The target is a putative Se/S carrier protein-like domain-containing protein from Carnobacteriaceae.

Target sequence: MINRQHYGILVFESSSAASQAEIKMTEKNWSCRLIPIPEQLSAGCGLVLQLSVGDLKEIKTFITKEAISCDGIYEVKVSKERKKTVSPWKQ

Starting nanobody, numbered sequentially along the chain: DVQLVESGGGLVQPGGSLRLSCAYSGSSFSPFLMDWYRQAPGKERELVAGIYSKLGSTADSTNYADSVKGRFTISRDSAKNTVYLQMNSLKPEDTAVYYCNAIFIGGGEVYRYWGQGTQVTVSS

Backbone model:
């Protein structure tokens, strides 16, 4: 369901927060999954929530309404050479 | 296959203490993240505490729900494949089934496993 070459990610204050967010958004029937944080954002280990870019606007509204703390929303594009480009998501 | 077994639940008076354990088996790798969740009757499941190792650090990172900060402590013993939740100053509001959750990373994929739960009842 999620485009592996072009997707959104949500970054949370902790891996536990990302894990909890996956549970909540799956309950709301969004396609989402936990993935390791991209190297472009952090040299360390961590989990982020992968989502469809097309869902990000609705998801932003949901997390604001539910007061779910989110440290950032990004887009990831993967080239045919498998190079990842991570940039802040712009509405 | 990965299995998680919770233990240490029971009946305790307000102000009392319990120590929950979650033992995992079925993997030669340690989980990236271990969380405790709880669910009271008629309520949604909520995160209680989590523990994970940061890359390049020997110290664990921890996270707590606001409702348990200062009262509960999560820790782990990797040699015993076990995570603990020390619960002090227990309140009736802490009454719930407590579930252990483990997150493993393998081959760039993330895998989630749940225990069957252990009942904690705080009653005067």
């Amino acid at each position: 369901m999620i485009n592996r070459q072009h997707y959104g990610i949500l970054v949370f204050e902790s891996s536990s927060a990302a894990s909890q967010a996956e549970i909540k958004m799956t309950e709301k029937n969004w396609s989402c999954r936990l993935i390791p944080i991209p190297e472009q954002l952090s040299a360390g280990c961590g989990l982020v929530l992968q989502l469809s870019v097309g869902d990000l606007k609705e998801i932003k509204t949901f997390i604001t309404k539910e007061a779910i703390s989110c440290d950032g929303i990004y887009e990831v594009k993967v080239s045919k050479e498998r190079k990842k480009t991570v940039s802040p998501w712009k509405q | 296959d990965v299995q998680l077994v919770e233990s240490g639940g029971g009946l305790v008076q307000p102000g009392g203490s319990l120590r929950l354990s979650c033992a995992y088996s079925g993997s030669s790798f340690s989980p990236f993240l271990m969380d405790w969740y709880r669910q009271a009757p008629g309520k949604e499941r909520e995160l209680v505490a989590g523990i994970y190792s940061k890359l390049g650090s020997t110290a664990d990172s921890t996270n707590y729900a606001d409702s348990v900060k200062g009262r509960f402590t999560i820790s782990r013993d990797s040699a015993k494949n076990t995570v603990y939740l020390q619960m002090n100053s227990l309140k009736p509001e802490d009454t719930a089934v407590y579930y252990c959750n483990a997150i493993f990373i393998g081959g760039g994929e993330v895998y989630r496993y749940w225990g069957q739960g252990t009942q904690v009842t705080v009653s005067s």

All structures and binding effects here come from computation, not measurement.

## Mutant 1

Q: In the starting nanobody, F32 rests on target C45, G46 and L47, D35 hydrogen-bonds to target S16, and L55 lies against target C45. Do F32G, D35F and L55R enhance predicted binding?

A: No, it is greatly diminished, with no reliable pose. Losing an aromatic ring and a hydrogen bond together may be too much. The start remains the reference, our best design so far.

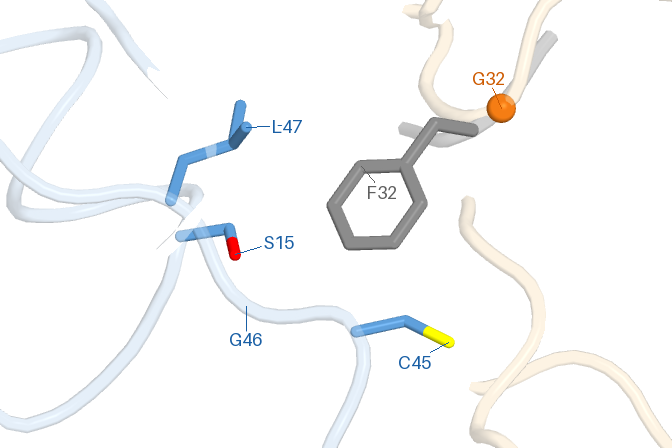
F32G beside target S15, C45, G46 and L47, with the old side chain gray, the new orange and the target blue. In every panel, a dashed line is a polar contact in that particular model; the discussion ignores those that don't recur across predictions.

## Mutant 2

Q: Binder L33 sits on target S15, D35 bonds to target S16, and N101 grazes target S19. How do L33W, D35S and N101S affect modelled recognition?

A: Recognition suffers badly, and the complex cannot be placed confidently. Tryptophan may crowd the target helix while serine falls short of it.

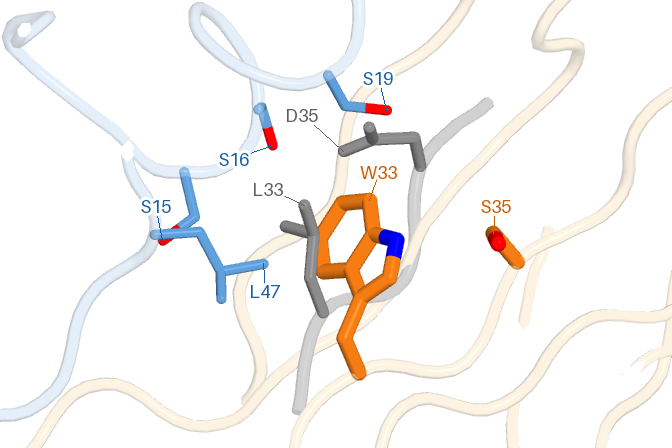
L33W and D35S with target S15, S16, S19 and L47.

## Mutant 3

Q: Besides L33 on target S15, binder I103 brushes target S19, L34 and L47. Binder R112 hydrogen-bonds to target S19's side chain and backbone, salt-bridges to E22 and leans on I23. Does predicted binding rise after L33M, I103K and R112Y?

A: No, it falls steeply, leaving no trustworthy pose. Tyrosine cannot supply the salt bridge, and lysine puts charge near greasy residues; either could contribute.

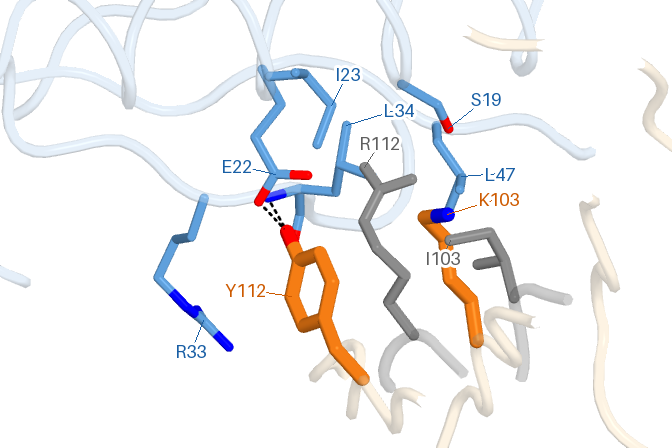
R112Y and I103K with target S19, E22, I23, R33, L34 and L47.

## Mutant 4

Q: Binder F32 and L55 both meet target C45, and N101 skims target S19. If the reference acquires F32G, L55F and N101Q, which way would predicted binding move?

A: Far downward, without a settled pose. F32G is again a suspect, since glycine leaves nothing to cover the target's C45–L47 patch, but it is never tested alone.

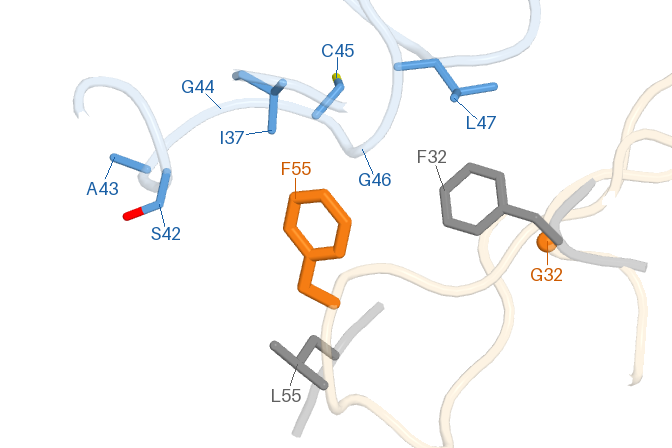
L55F and F32G with target I37 and S42 through L47.

## Mutant 5

Q: Binder L55 contacts target C45, G108 grazes target P36, and R112 engages target S19, E22 and I23. In what direction, if any, would L55P, G108N and R112K move computed binding?

A: Downward. P55 and N108 keep their predecessors' contacts, and binder D35 and I103 gain packing on target S16 and L47, respectively. K112 retains the E22 salt bridge but loses S19 and I23, suggesting that charge alone cannot replace arginine's broad, hydrogen-bonding tip.

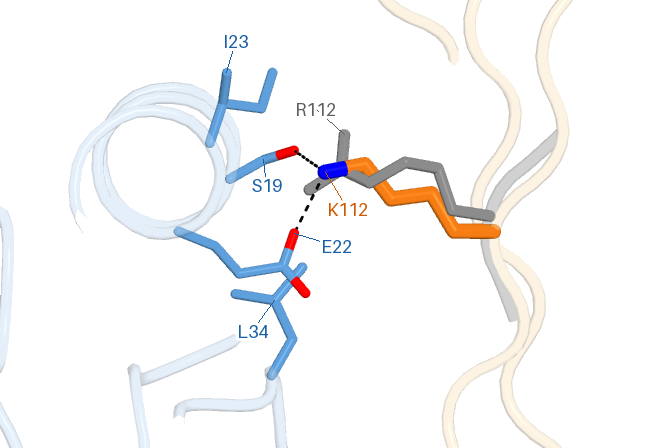
R112K with target S19, E22, I23 and L34.

## Mutant 6

Q: Binder I103 only brushes target S19, L34 and L47. What's the likely effect of I103F?

A: Likely a large loss in binding, as this mutation alone leaves no convincing pose. Light contact need not mean spare room, and the ring probably does not fit.

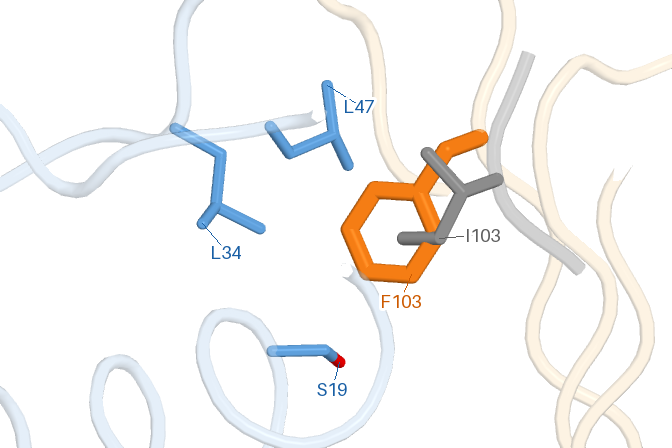
I103F with target S19, L34 and L47.

## Mutant 7

Q: Binder G50, in CDR2, scarcely reaches target S16. Does G50P enhance predicted binding?

A: Yes, and this becomes the reference. Proline presses against target S16 and binder I103 settles onto target L47, although L33's packing on target S15 and D35's hydrogen bond disappear. Filling a small gap may outweigh those losses.

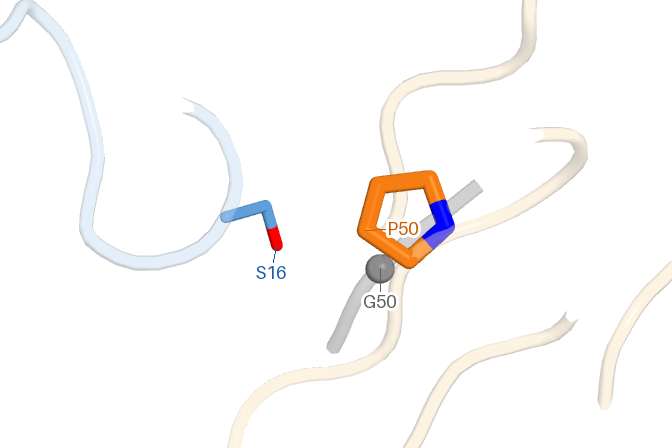
G50P beside target S16.

## Mutant 8

Q: Binder F32 now covers target C45 and L47, Y52 rests on target S15, and I105 skims target P36 and L47. What do F32N, Y52T and I105V do to modelled recognition?

A: Recognition suffers. V105 keeps its faint contacts, but neither N32 nor T52 holds onto the target. Smaller polar groups probably cannot replace the surface the rings provided.

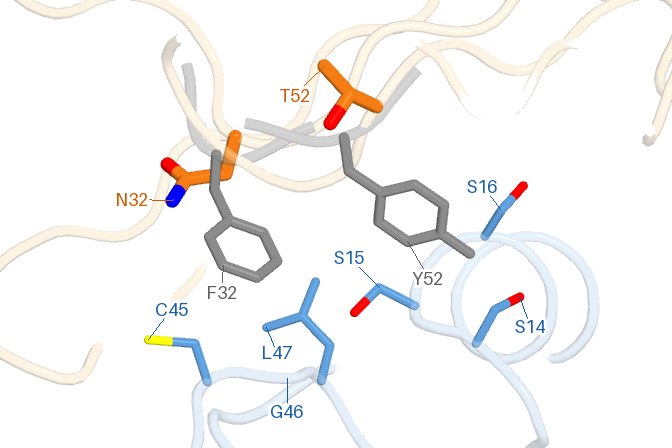
F32N and Y52T with target S14, S15, S16, C45, G46 and L47.

## Mutant 9

Q: Binder I103 sits on target L47, G108 grazes target P36, and R112 holds target S19, E22 and I23. Does predicted binding rise after I103W, G108M and R112Q?

A: No, it falls sharply, with no dependable pose. Tryptophan is bulkier than the phenylalanine already tried at 103, and glutamine lacks the charge to pair with target E22.

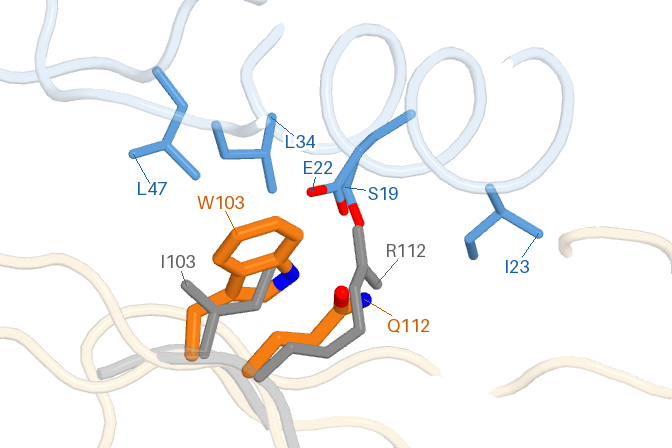
I103W and R112Q laid onto the earlier design's pose, with target S19, E22, I23, L34 and L47.

## Mutant 10

Q: Binder L33 skims target S15, S16 and S19, P50 presses on target S16, and R112 keeps its network. If the reference acquires L33T, P50E and R112T, where would predicted binding go?

A: Far downward, and the pose becomes uncertain. Threonine is short and uncharged, so R112T is a plausible cause, though the other mutations may share the blame.

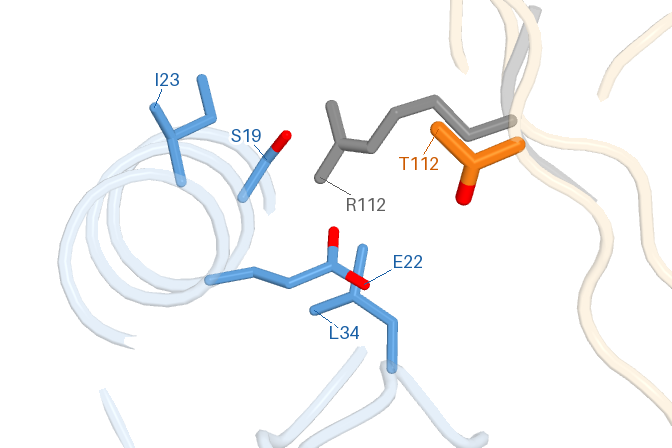
R112T with target S19, E22, I23 and L34.

## Mutant 11

Q: Binder L55 now only grazes target C45. In what direction, if any, would L55R move computed binding?

A: It stays about put, so the mutation is not kept. Arginine finds no lasting partner, and leucine apparently had little to lose.

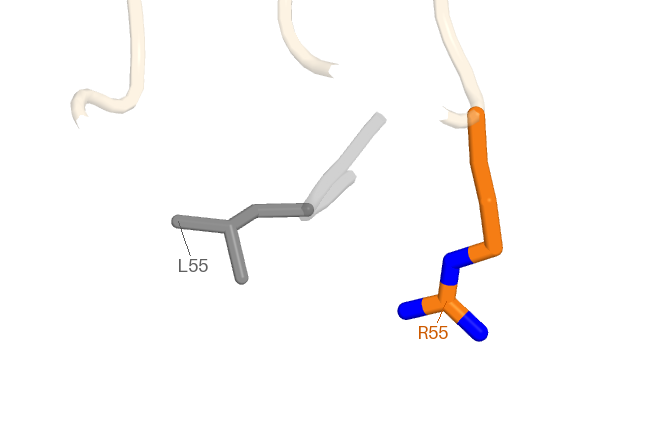
L55R, with the old binder laid onto the new pose and no target residue close enough to draw.

## Mutant 12

Q: Binder D35 makes only faint contact with target S16 in this reference. What's the likely effect of D35G?

A: Likely a loss in binding. Glycine loses touch with the target, while binder F32 gains packing on target S15, and binder Y37 and Y52 hydrogen-bond to target S19 and the S16 backbone, respectively. These gains do not explain the decline; perhaps aspartate helps shape the binding face.

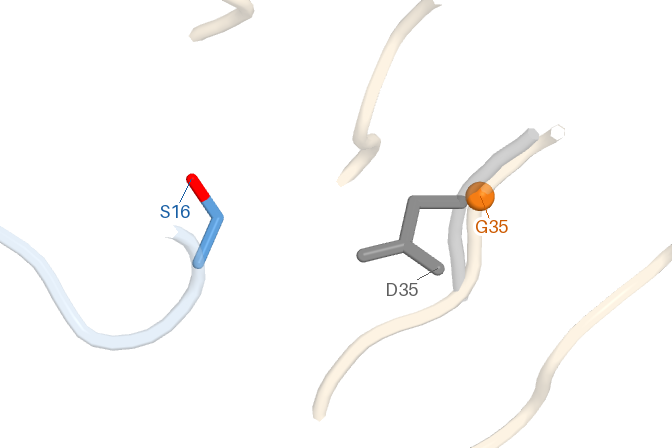
D35G beside target S16.

## Mutant 13

Q: Binder P50 rests on target S16, Y52 on target S15, and L55 grazes target C45. Do P50G, Y52S and L55R enhance predicted binding?

A: Yes, and all three enter the reference. G50 and S52 make little or no contact, but R55 hydrogen-bonds to target A43's backbone and lies against G44. Binder L33 regains target S15 and D35 its bond to target S16, while binder I103 loses packing on target L47, and V110 on target I35 and P36.

L55R alone changed little, so its smaller neighbors may allow a shift that brings arginine within reach.

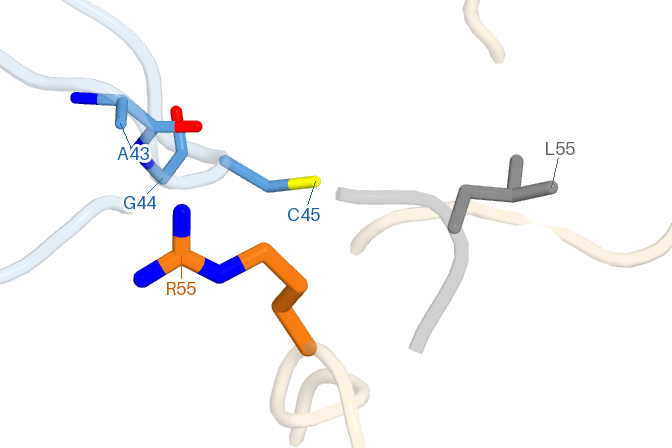
L55R with target A43, G44 and C45, the old binder laid onto the new pose.

## Mutant 14

Q: Binder G106, in CDR3, has no stable target contact. How does G106L affect modelled recognition?

A: Recognition looks essentially the same, and the reference stands. Leucine finds no partner either, so its added surface probably goes unused.

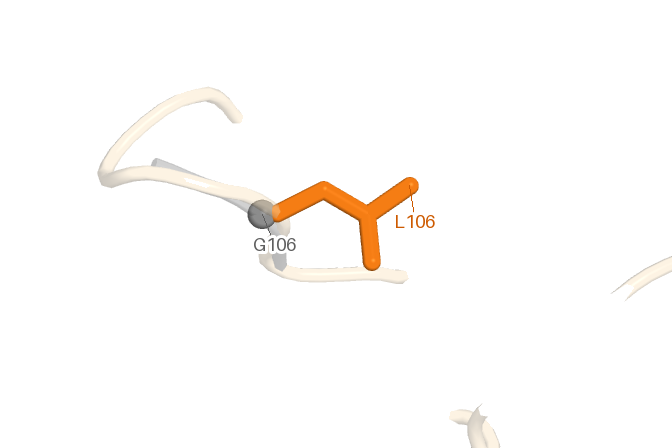
G106L, with no target residue close enough to draw.

## Mutant 15

Q: Binder M34, F104 and G107 all lack lasting contact with the target. Does predicted binding rise after M34V, F104Y and G107D?

A: Yes, it rises, and all three are carried forward. None engages the target, though binder V110 regains packing on target I35. The benefit may come indirectly through loop shape, and no single mutation can be credited.

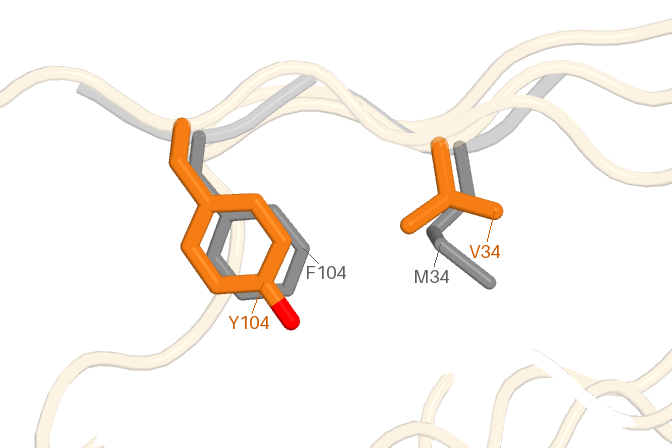
M34V and F104Y, with no target residue close enough to draw.

## Mutant 16

Q: Binder K54 skims target C45, I103 target S19, L34 and L47, and I105 target P36 and L47. If the reference acquires K54A, I103R and I105T, which way would predicted binding move?

A: Far downward, with no credible pose. Arginine joins the larger residues that fare poorly at 103, consistent with a tight site, although the other mutations may matter too.

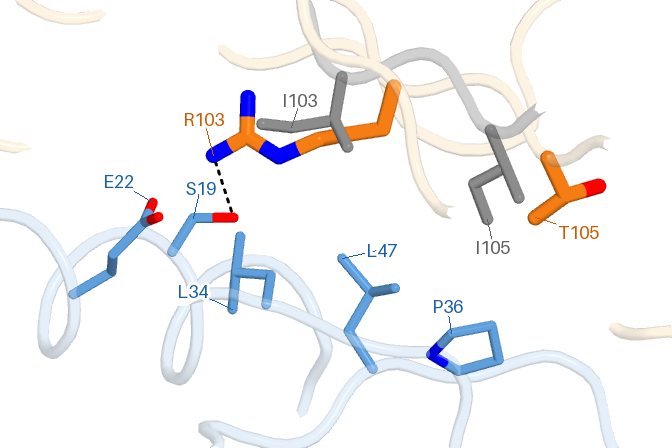
I103R and I105T with target S19, E22, L34, P36 and L47.

## Mutant 17

Q: Binder F32 covers target C45, G46 and L47, while Y104 and G106 have no regular partners. In what direction, if any, would F32Y, Y104F and G106R move computed binding?

A: It stays roughly level, so none is kept. Y32 still covers target C45 and L47, leans on S15, and hydrogen-bonds to S15 and the G46 backbone. F104 and R106 remain unengaged. Keeping the ring may matter more than adding a hydroxyl.

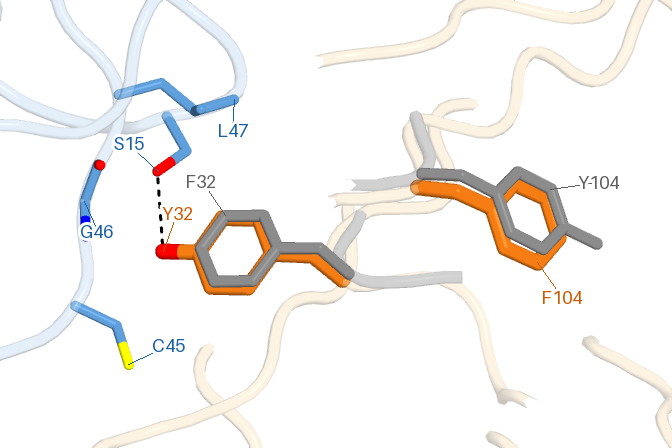
F32Y and Y104F with target S15, C45, G46 and L47.

## Mutant 18

Q: Binder D35 bonds to target S16, G50 grazes it, and E109 salt-bridges to target R33. What's the likely effect of D35E, G50Y and E109K?

A: Likely no real change in binding, so the reference stays. E35 hydrogen-bonds to target S16 and S19, and Y50 rests on S16, but K109 loses the salt bridge. Binder Y37 gains target Q20, and binder I105 and V110 gain target L47. Meanwhile binder F32 loses target G46, and binder L47 and N63 lose their hold on target S16. Gains and losses may cancel.

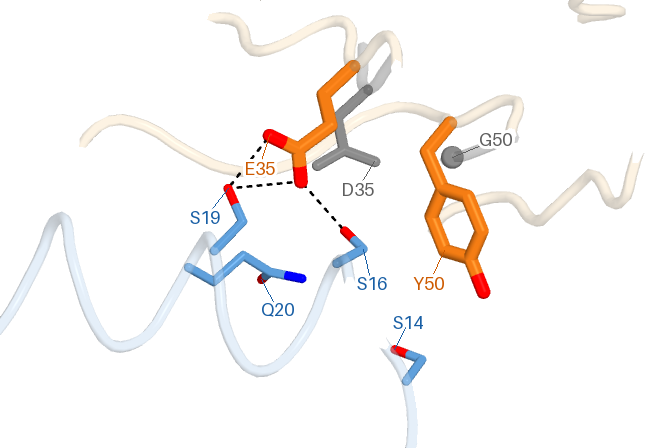
D35E and G50Y with target S14, S16, S19 and Q20.

## What the predictions favor

The best design is mutant 15, carrying M34V, Y52S, L55R, F104Y and G107D. It is predicted to bind far better than the start, with a confidently modelled interface.

Final sequence: DVQLVESGGGLVQPGGSLRLSCAYSGSSFSPFLVDWYRQAPGKERELVAGISSKRGSTADSTNYADSVKGRFTISRDSAKNTVYLQMNSLKPEDTAVYYCNAIYIGDGEVYRYWGQGTQVTVSS

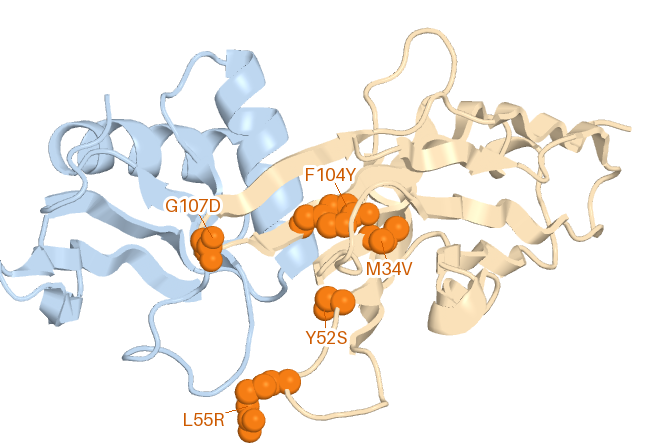
The final complex, with the target pale blue, the binder pale orange and side chains differing from the start as orange spheres.

Against the target's S15–I23 helix, the predictions favor arginine at binder 112, reaching S19, E22 and I23. Every mutant replacing it fares worse, though always alongside other mutations. Target S16 suits an acidic hydrogen-bond partner at binder 35, supported by binder L33, L47 and N63, while binder Y37 and W114 cover target I23.

The target's C45–L47 patch appears to want an aromatic ring at binder 32. Binder V110 supplies nonpolar packing on target L34 and I35, and E109 pairs with target R33, although one mutant loses that bridge without a net cost. Arginine at binder 55 helps only as part of a combination, and its contacts are not evident in the final interface.

Above all, the predictions favor keeping isoleucine at binder 103 and avoiding larger residues there. They also argue against trimming 35 to glycine or removing the ring at 32.